# Fitting a nanobody to histidine triad nucleotide-binding protein 1

How does a binder grip a surface where greasy side chains lie among charges and exposed backbone? Covering nonpolar groups usually pays, whereas taking water away from polar ones demands compensation. Our site, on a bacterial histidine triad nucleotide-binding protein 1, poses this problem across helices, strands and loops.

Target: MGEKGITRDRAGLASTCEFYCEKILKGLLDVPVYFENDQVFAFHHTNPIWENHVVLLPKRHIESLITLEEADNDLLLELMRTAKMIASDFMVRCGAARVYTNLGEYQSSKHLHWHIGCGKQLRPY

Starting nanobody: EVQLVESGGGLVQPGGSLRLSCAASGFTLIPPGMGWFRQAPGQEREFVAAIDIFEGTTDYSDSAEGRFTISRDNAKNTVYLQMNSLKPEDTGVYFCAREGRTRRSKTYDVWGQGTQVTVSS

This is the structural model for those sequences.
């Protein structure tokens, strides 16, 4: 038993947040902005499942919905307020909307994000 | 097919007013925004006004500030430009455009065909 387990090699850390932390939020992948402020970022999905497909995420790293802590309450309120605004827009456009977030092995990258979508399905789920 | 169609242009005397409309078809108005541009003969296209479709905040060129008002009606999928106190310098073809903003750049990716505004005594 050693201190090496505490450091969690860089490969493990990179695999937990590479797409959202490194590519999206650091600007390595340039994406169409839906909305952005100092706490949250929402962008049009670059390979959408539905005609209107927005991804919403916090700028601060949080692994998933179930890793939120009490210190994150104000950020969670901002995320939900933004999700409500996007979903309200999608209800006007489409008459229906999906709002969901994946956890665990359903996440392709370990950064909390919501999918908000409406309209004709463009590709398999 | 995705289109923007401007209307409301015409001939007006100096000091007069016009209201331009920009109707979107083949898509709904999509955040972040829409803008109006104009082009006089022999000149480059220049920015006039922009509006954020989601929150409704507006931005104007120096020449438009105080005289022109951009507004939106998301239910009608339409953006307007109310032009007051028109001057001969405002003469040109007016285009509306959809903003295609990224974090690196602010571009306009869909353009209308334009509507002519002529201010002449």
């Amino acid at each position: 038993m050693g201190e090496k387990g505490i450091t969690r090699d860089r490969a493990g850390l990179a695999s937990t947040c590479e797409f959202y932390c490194e590519k999206i939020l650091k600007g390595l992948l340039d994406v169409p902005v839906y909305f952005e402020n100092d706490q949250v970022f929402a962008f049009h999905h670059t390979n959408p499942i539905w005609e209107n497909h927005v991804v919403l995420l916090p700028k601060r790293h949080i692994e998933s919905l179930i890793t939120l802590e009490e210190a994150d309450n104000d950020l969670l309120l901002e995320l939900m307020r933004t999700a409500k605004m996007i979903a309200s827009d999608f209800m006007v456009r489409c008459g229906a909307a999906r709002v969901y977030t994946n956890l665990g092995e359903y996440q392709s990258s370990k950064h909390l994000h919501w999918h908000i979508g409406c309209g004709k399905q463009l590709r398999p789920y | 097919e995705v289109q923007l169609v401007e209307s409301g242009g015409g001939l007006v005397q100096p000091g007069g007013s016009l209201r331009l409309s920009c109707a979107a078809s083949g898509f709904t108005l999509i955040p972040p925004g829409m803008g109006w541009f104009r082009q006089a003969p022999g000149q480059e296209r220049e920015f006039v006004a922009a509006i954020d479709i989601f929150e409704g905040t507006t931005d104007y060129s120096d020449s438009a500030e105080g005289r022109f008002t951009i507004s939106r009606d998301n239910a009608k999928n339409t953006v307007y430009l109310q032009m007051n106190s028109l001057k001969p310098e405002d003469t040109g073809v007016y285009f509306c455009a959809r903003e295609g903003r990224t974090r690196r750049s602010k571009t306009y990716d869909v353009w209308g065909q334009g509507t002519q505004v002529t201010v002449s005594s």

Nothing here has been made or tested; structures and binding effects alike are computed. Numbering runs sequentially along each chain, without an antibody scheme, and the CDRs are the nanobody's binding loops. Each round starts from the best design so far, the parent sequence.

## Round 1: F27D

Binder F27, in CDR1, has no consistent target partner. Does F27D sacrifice binding strength?

Prediction: No, strength is about preserved. Aspartate also finds no partner, which may explain the indifference. The parent sequence stays.

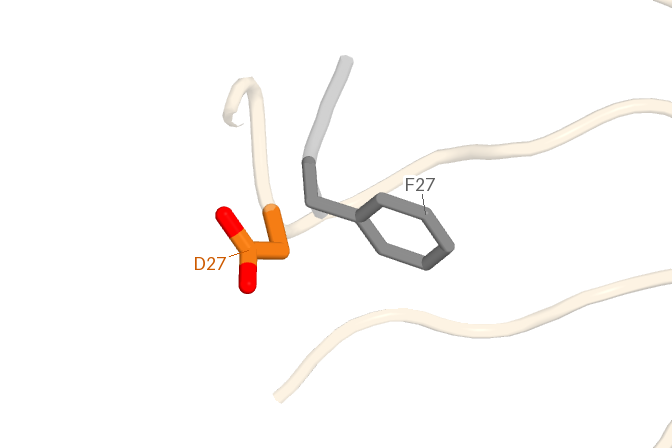
F27D, with the old binder overlaid on the new pose, shows the old side chain in gray and the new in orange; target residues, blue elsewhere, are too distant to draw. Only one of the repeated predictions is pictured each time, with dashes for its possible hydrogen bonds; the text goes by what most predictions agree on, which may be fewer bonds.

## Round 2: I53R

Binder I53, in CDR2, makes no lasting target contact. Where does I53R stand relative to the parent sequence?

Prediction: Behind it. The variant cannot be placed reliably on the target, so contacts offer no explanation. We keep isoleucine.

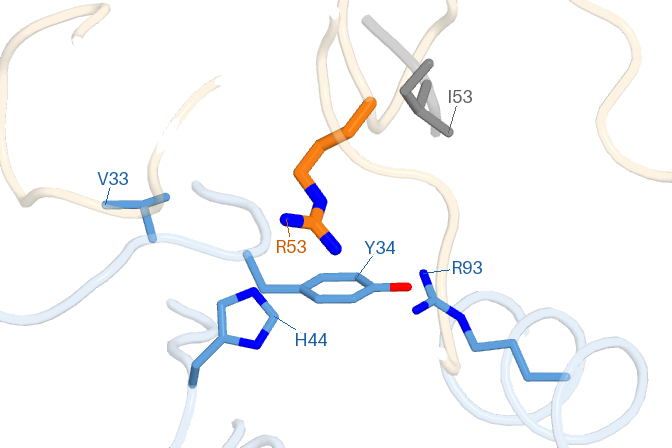
I53R is overlaid on the earlier pose, beside target V33, Y34, H44 and R93.

## Round 3: G100Y

Binder G100, in CDR3, has neither a side chain nor a regular partner. Is G100Y favourable or unfavourable for binding?

Prediction: Favourable. Tyrosine rests against target P32. Aromatic rings pair well with proline, and replacing glycine may also steady the loop. G100Y joins the parent sequence.

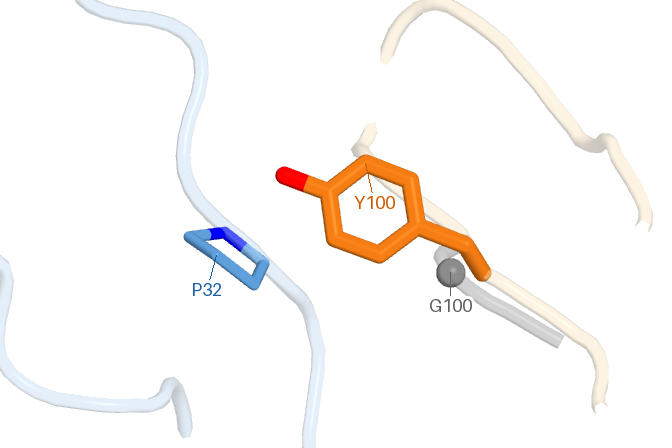
G100Y is shown with target P32.

## Round 4: R103L

Binder R103, in CDR3, hydrogen-bonds to the backbone of target I24 and L25, and through its own backbone to target D30. It also forms a salt bridge with target E36, leans on F41 and sits near the similarly charged K59. Should we worry that R103L might wreck binding?

Prediction: No, it seems to leave binding alone. Leucine nestles against target L25, E36 and F41. Nonpolar contact and relief from repulsion may offset the lost bonds. With no gain, arginine stays.

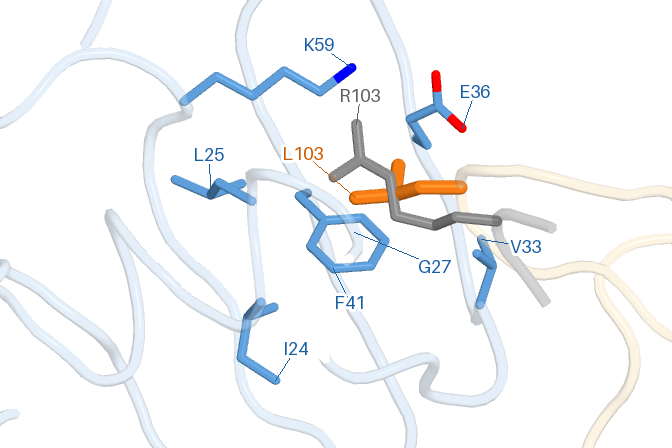
R103L appears among target I24, L25, E36, F41 and K59.

## Round 5: P32Y+R104N

Binder P32, in CDR1, grazes target V33 and Y34. Binder R104, in CDR3, hydrogen-bonds to the backbone of target G27 and L28, and both touches and bonds to target D30. Does P32Y+R104N sacrifice binding strength?

Prediction: Yes, a great deal, and no dependable pose emerges. Proline may shape CDR1, and asparagine lacks arginine's reach, but we cannot separate the effects. Neither change is kept.

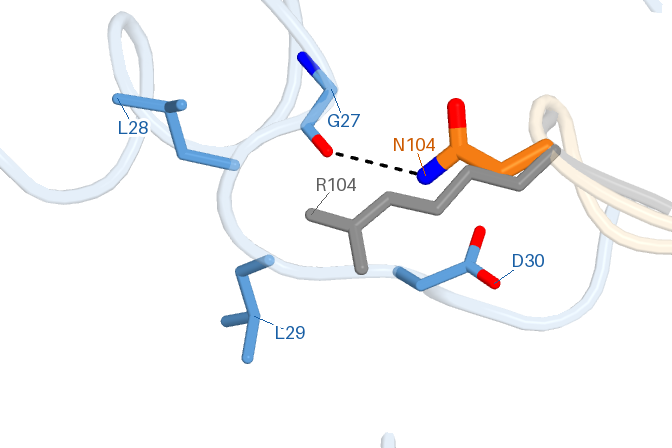
R104N is shown beside target G27, L28, L29 and D30.

## Round 6: F27D

In the parent sequence carrying Y100, binder F27 lies against target R93. Where does F27D stand relative to this parent?

Prediction: Far ahead. Yet aspartate has no persistent partner, and binder R103 loses its hydrogen bonds to target I24 and D30, so the contacts do not explain the gain. A change that looks neutral in one background can matter in another. F27D is carried forward.

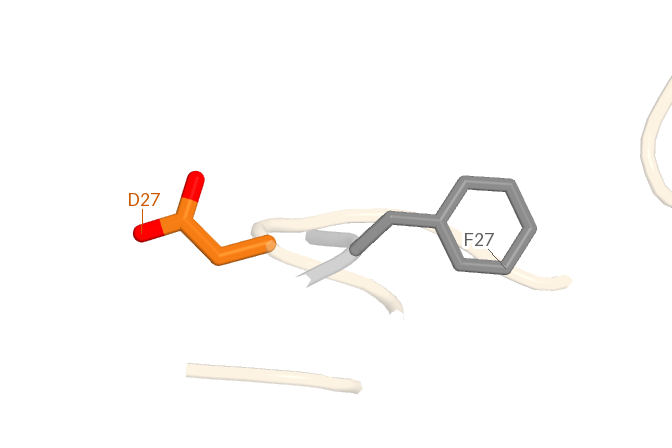
F27D is shown with the old binder overlaid on the new pose and no target residue near enough to draw.

## Round 7: F54Y

Binder F54, in CDR2, sits against target Y34, F35, M85 and I86, a hydrophobic patch spanning strand and helix. Is F54Y favourable or unfavourable?

Prediction: Strongly unfavourable. Tyrosine keeps those neighbours and hydrogen-bonds to the backbone of target T82 and I86, while binder R103 regains its bonds to target I24 and D30. Burying the hydroxyl probably costs more than these bonds repay. Phenylalanine stays.

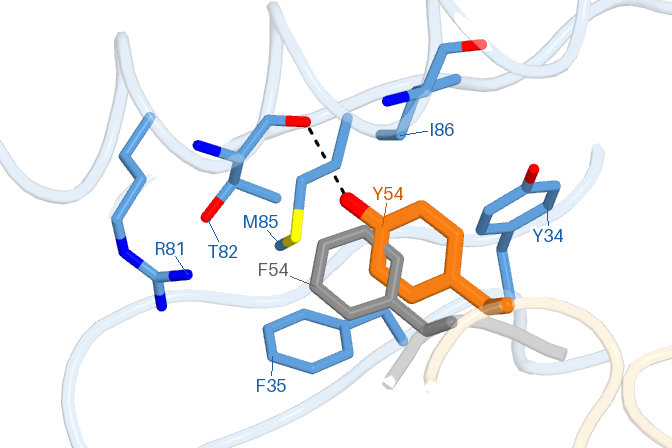
F54Y appears among target Y34, F35, T82, M85 and I86.

## Round 8: I30D

Binder I30, in CDR1, touches target Y34, N52, F90 and R93, and its backbone bonds to target H44. Is there reason to fear I30D?

Prediction: Yes, binding is expected to worsen sharply. Aspartate meets target H44 and forms a salt bridge with R93, but abandons Y34 and F90. Binder L29 and N74 also lose contacts, though others appear. A charge pair seems a poor substitute for hydrophobic burial here. We keep isoleucine.

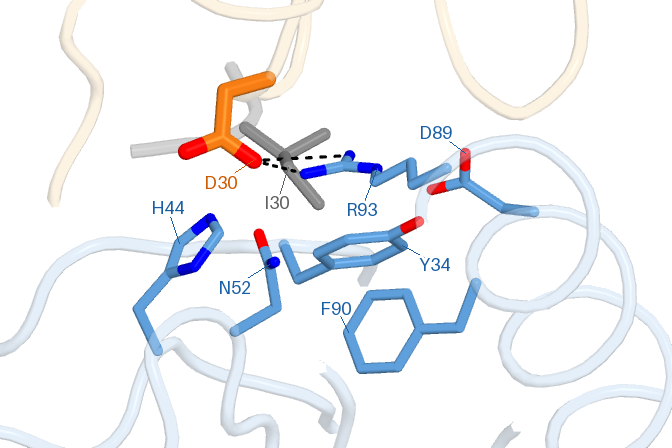
I30D is shown with target Y34, H44, F90 and R93.

## Round 9: T102N+R104A

In CDR3, binder T102 and R104 both rest on target D30. The arginine also forms a salt bridge with it and bonds to the backbone of target G27. Does T102N+R104A sacrifice binding strength?

Prediction: Yes, predicted strength falls. Binder N102 and Y100 hydrogen-bond to target D30, but alanine holds on to nothing. Losing the arginine may outweigh the new bonds, although neither change is isolated. Both are dropped.

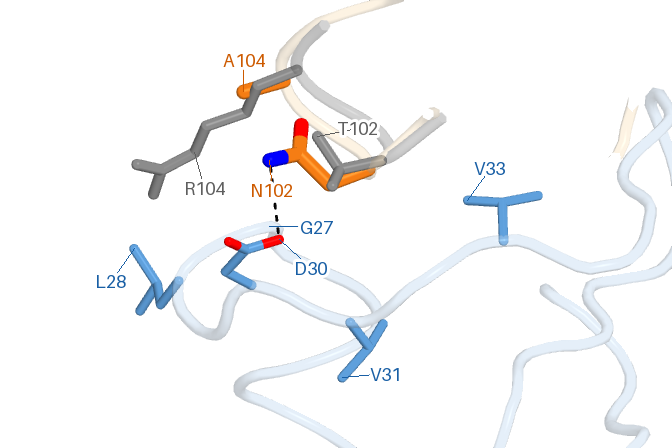
T102N+R104A appears beside target G27, L28, D30 and V31.

## Round 10: D52E+E55N

Binder D52 and E55, in CDR2, currently have no stable target contacts. Where does D52E+E55N stand against the parent sequence?

Prediction: Ahead of it. Binder E52 remains unengaged, N55 brushes target F35 and M85, and binder R104 stops resting on target D30. Removing a charge beside the hydrophobic patch may help, but the contacts say little and the credit belongs to the pair. Both are carried forward.

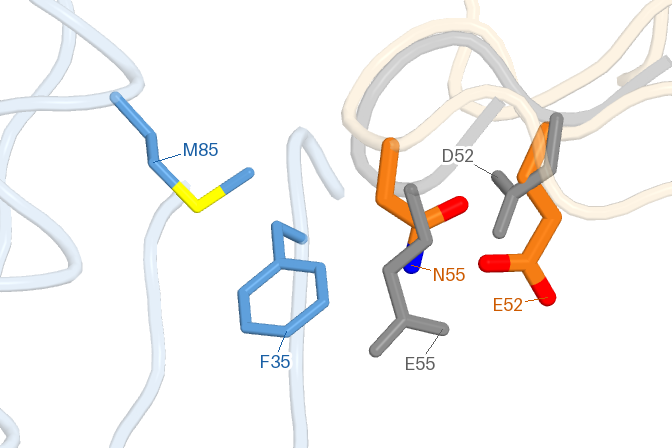
D52E+E55N is shown with target F35 and M85.

## Round 11: I30N+F54M

Binder I30 lies against target Y34, F90 and R93, while binder F54 covers target Y34, F35, M85 and I86. Is I30N+F54M favourable or unfavourable?

Prediction: Very unfavourable. Asparagine hydrogen-bonds to target Y34, D89 and R93, but binder framework residue N74 loses its bonds to the latter two. Methionine misses target I86. Poorer hydrophobic fit at either position could be responsible. The parent sequence stands.

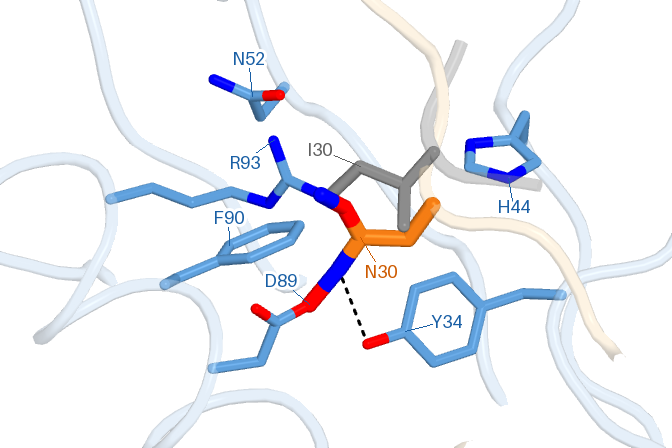
I30N appears among target Y34, H44, D89, F90 and R93.

## Round 12: R101M

Binder R101, in CDR3, lies along target V33, and their backbones share a hydrogen bond. Should we worry about R101M?

Prediction: Yes, binding is predicted to weaken. Methionine preserves both interactions, and binder R103 gains contact with target L25, so the contacts leave the loss unexplained. Arginine's charge may help at longer range, and it stays.

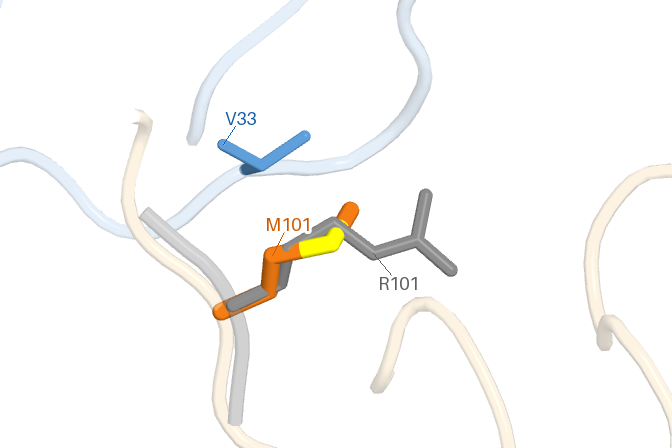
R101M is shown beside target V33.

## Round 13: R103Y

Binder R103 now pairs with target E36 and touches F41, still near K59. Does R103Y sacrifice binding strength?

Prediction: Yes, modelled strength drops. Tyrosine lies against target L25, K26 and G27 instead, and CDR3 gains hydrogen bonds to target D30. Leaving target E36 and F41, both of which leucine still touches in round 4, may be the cost. We keep arginine.

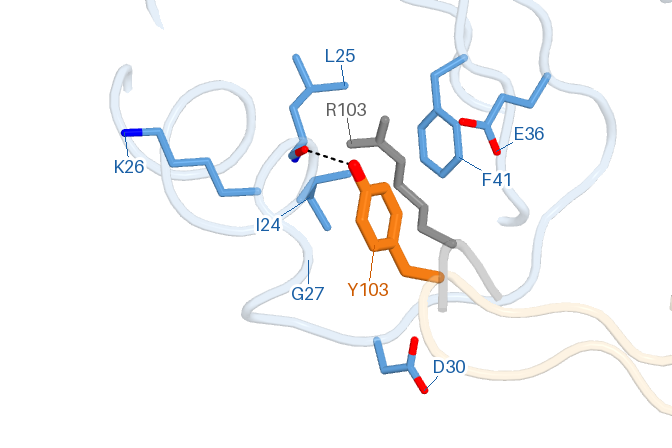
R103Y appears with target L25, K26, G27, D30, E36 and F41.

## Round 14: I53W

Binder I53 now just skims target R93. Where does I53W stand relative to the parent sequence?

Prediction: Far behind. Tryptophan finds no lasting partner. Binder T28 gains a backbone bond to target R93, but binder N74 lets go of that residue and binder L29 leaves target P32. The added bulk may disturb neighbouring loops. Isoleucine remains.

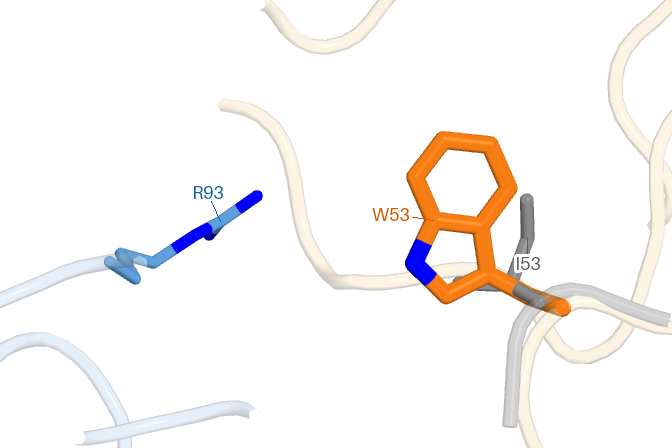
I53W is shown with target R93.

## Round 15: I30E+T102M

Binder I30 contacts target Y34, F90 and R93, with a backbone bond to H44; binder T102 touches target D30. Is I30E+T102M favourable or unfavourable?

Prediction: Strongly unfavourable, with no trustworthy pose to inspect. A charge beside the target's aromatic rings is a plausible cause, echoing I30D, though methionine may contribute. Neither change is kept.

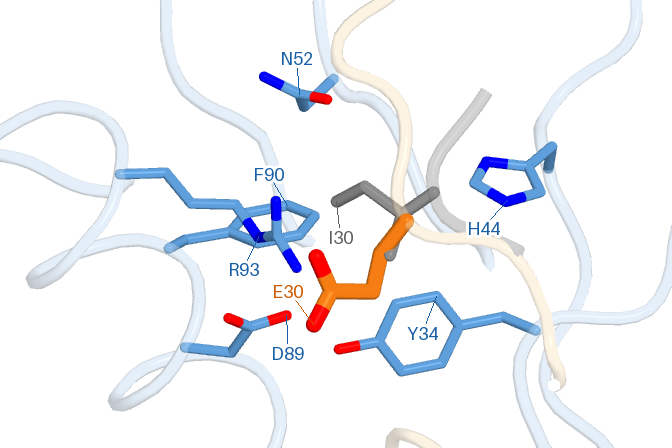
I30E is overlaid on the earlier pose, near target Y34, H44, F90 and R93.

## Round 16: P32V+F54Y

Binder P32 lightly meets target V33 and Y34, and binder F54 occupies its hydrophobic patch. Should we fear that P32V+F54Y might wreck binding?

Prediction: Yes, a large loss is expected. Valine keeps the light contacts, while tyrosine misses target I86. F54Y alone does similar harm in round 7, so it may suffice here; valine's effect is unresolved. Both are dropped.

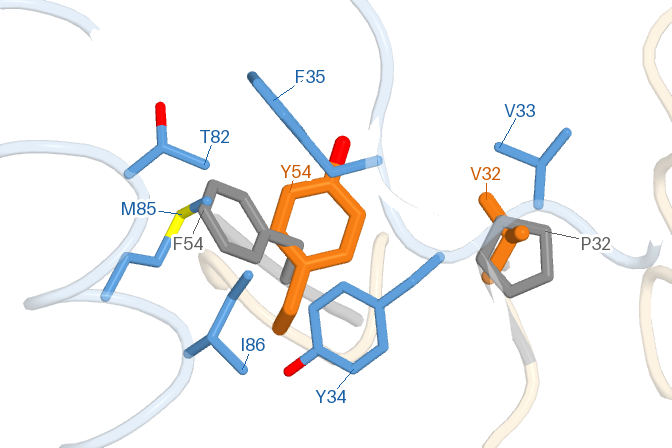
P32V+F54Y appears with target V33, Y34, F35, M85 and I86.

## Round 17: R101G

Binder R101 rests on target V33 and bonds to it backbone to backbone. Does R101G sacrifice binding strength?

Prediction: Yes, heavily, and the binder's placement becomes uncertain. Glycine could still make a backbone bond, but without a side chain the loop may be too flexible to hold it. Arginine stays.

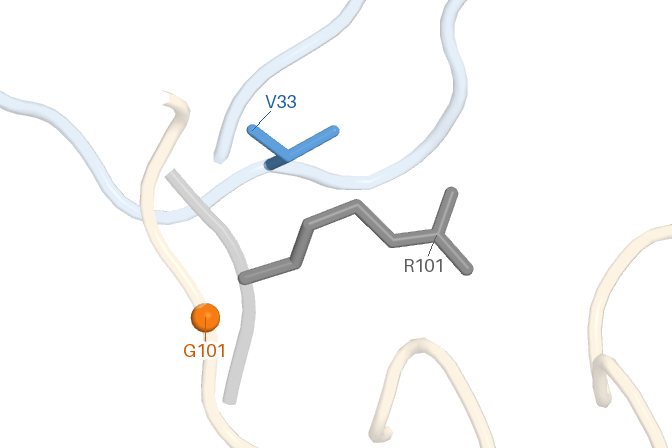
R101G is shown beside target V33.

## Round 18: R103Q

Binder R103 has its salt bridge to target E36, with F41 alongside and K59 nearby. Where does R103Q stand against the parent sequence?

Prediction: Behind it. Glutamine keeps target F41 and hydrogen-bonds to target I24 and D30, but loses E36. It seems to supply neither arginine's charge pairing nor leucine's nonpolar fit. The parent sequence is unchanged.

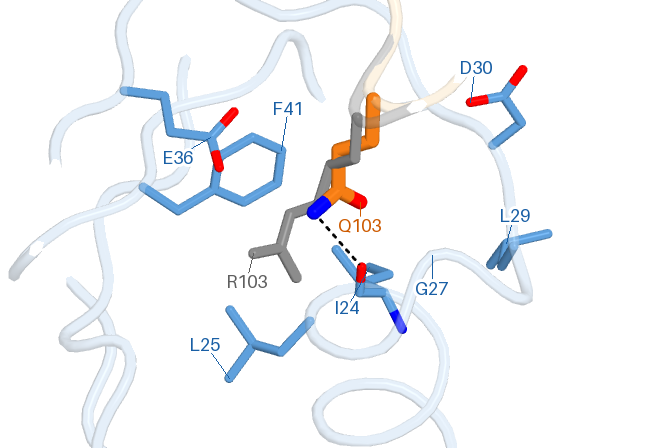
R103Q appears among target I24, D30, E36 and F41.

## What this target wants

The best design carries F27D+D52E+E55N+G100Y. It is predicted to bind far better than the start, with moderate confidence in the modelled interface.

Final nanobody: EVQLVESGGGLVQPGGSLRLSCAASGDTLIPPGMGWFRQAPGQEREFVAAIEIFNGTTDYSDSAEGRFTISRDNAKNTVYLQMNSLKPEDTGVYFCAREYRTRRSKTYDVWGQGTQVTVSS

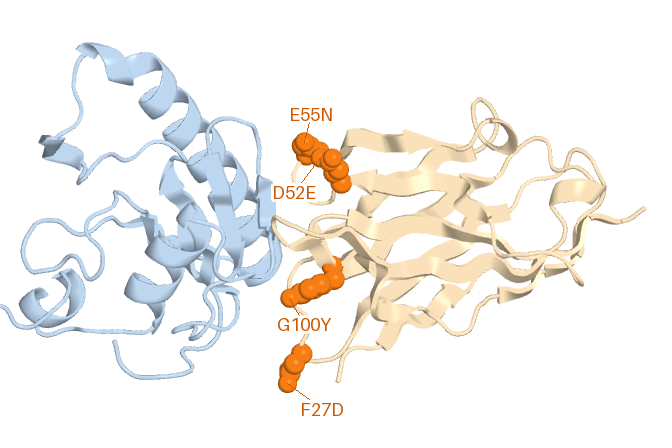
The final complex shows the target in pale blue and the binder in pale orange, with changed side chains as orange spheres.

The predictions favour hydrophobic anchors: binder I30 against target Y34, F90 and R93, and binder F54 against target Y34, F35, M85 and I86. Around them, binder L29 meets target P32 and H44, while the framework's N74 and N77 hydrogen-bond to target R93, with N74 also reaching target D89.

In CDR3, they favour tyrosine at 100 against target P32 and arginine at 101 along target V33. Position 103 suits arginine beside target E36 and F41, although leucine does about as well in an earlier parent sequence. Binder T102 and R104 meet the target loop at D30 and G27, but are never changed alone. At the margins, F27D and D52E+E55N are favoured despite little direct contact.

The predictions argue against polar or acidic residues at binder position 30, a hydroxyl at 54, arginine or tryptophan at 53, methionine or glycine at 101, and tyrosine or glutamine at 103. Several of these variants gain hydrogen bonds and still fall behind, so the computed results favour protecting the hydrophobic fit over adding polar contacts.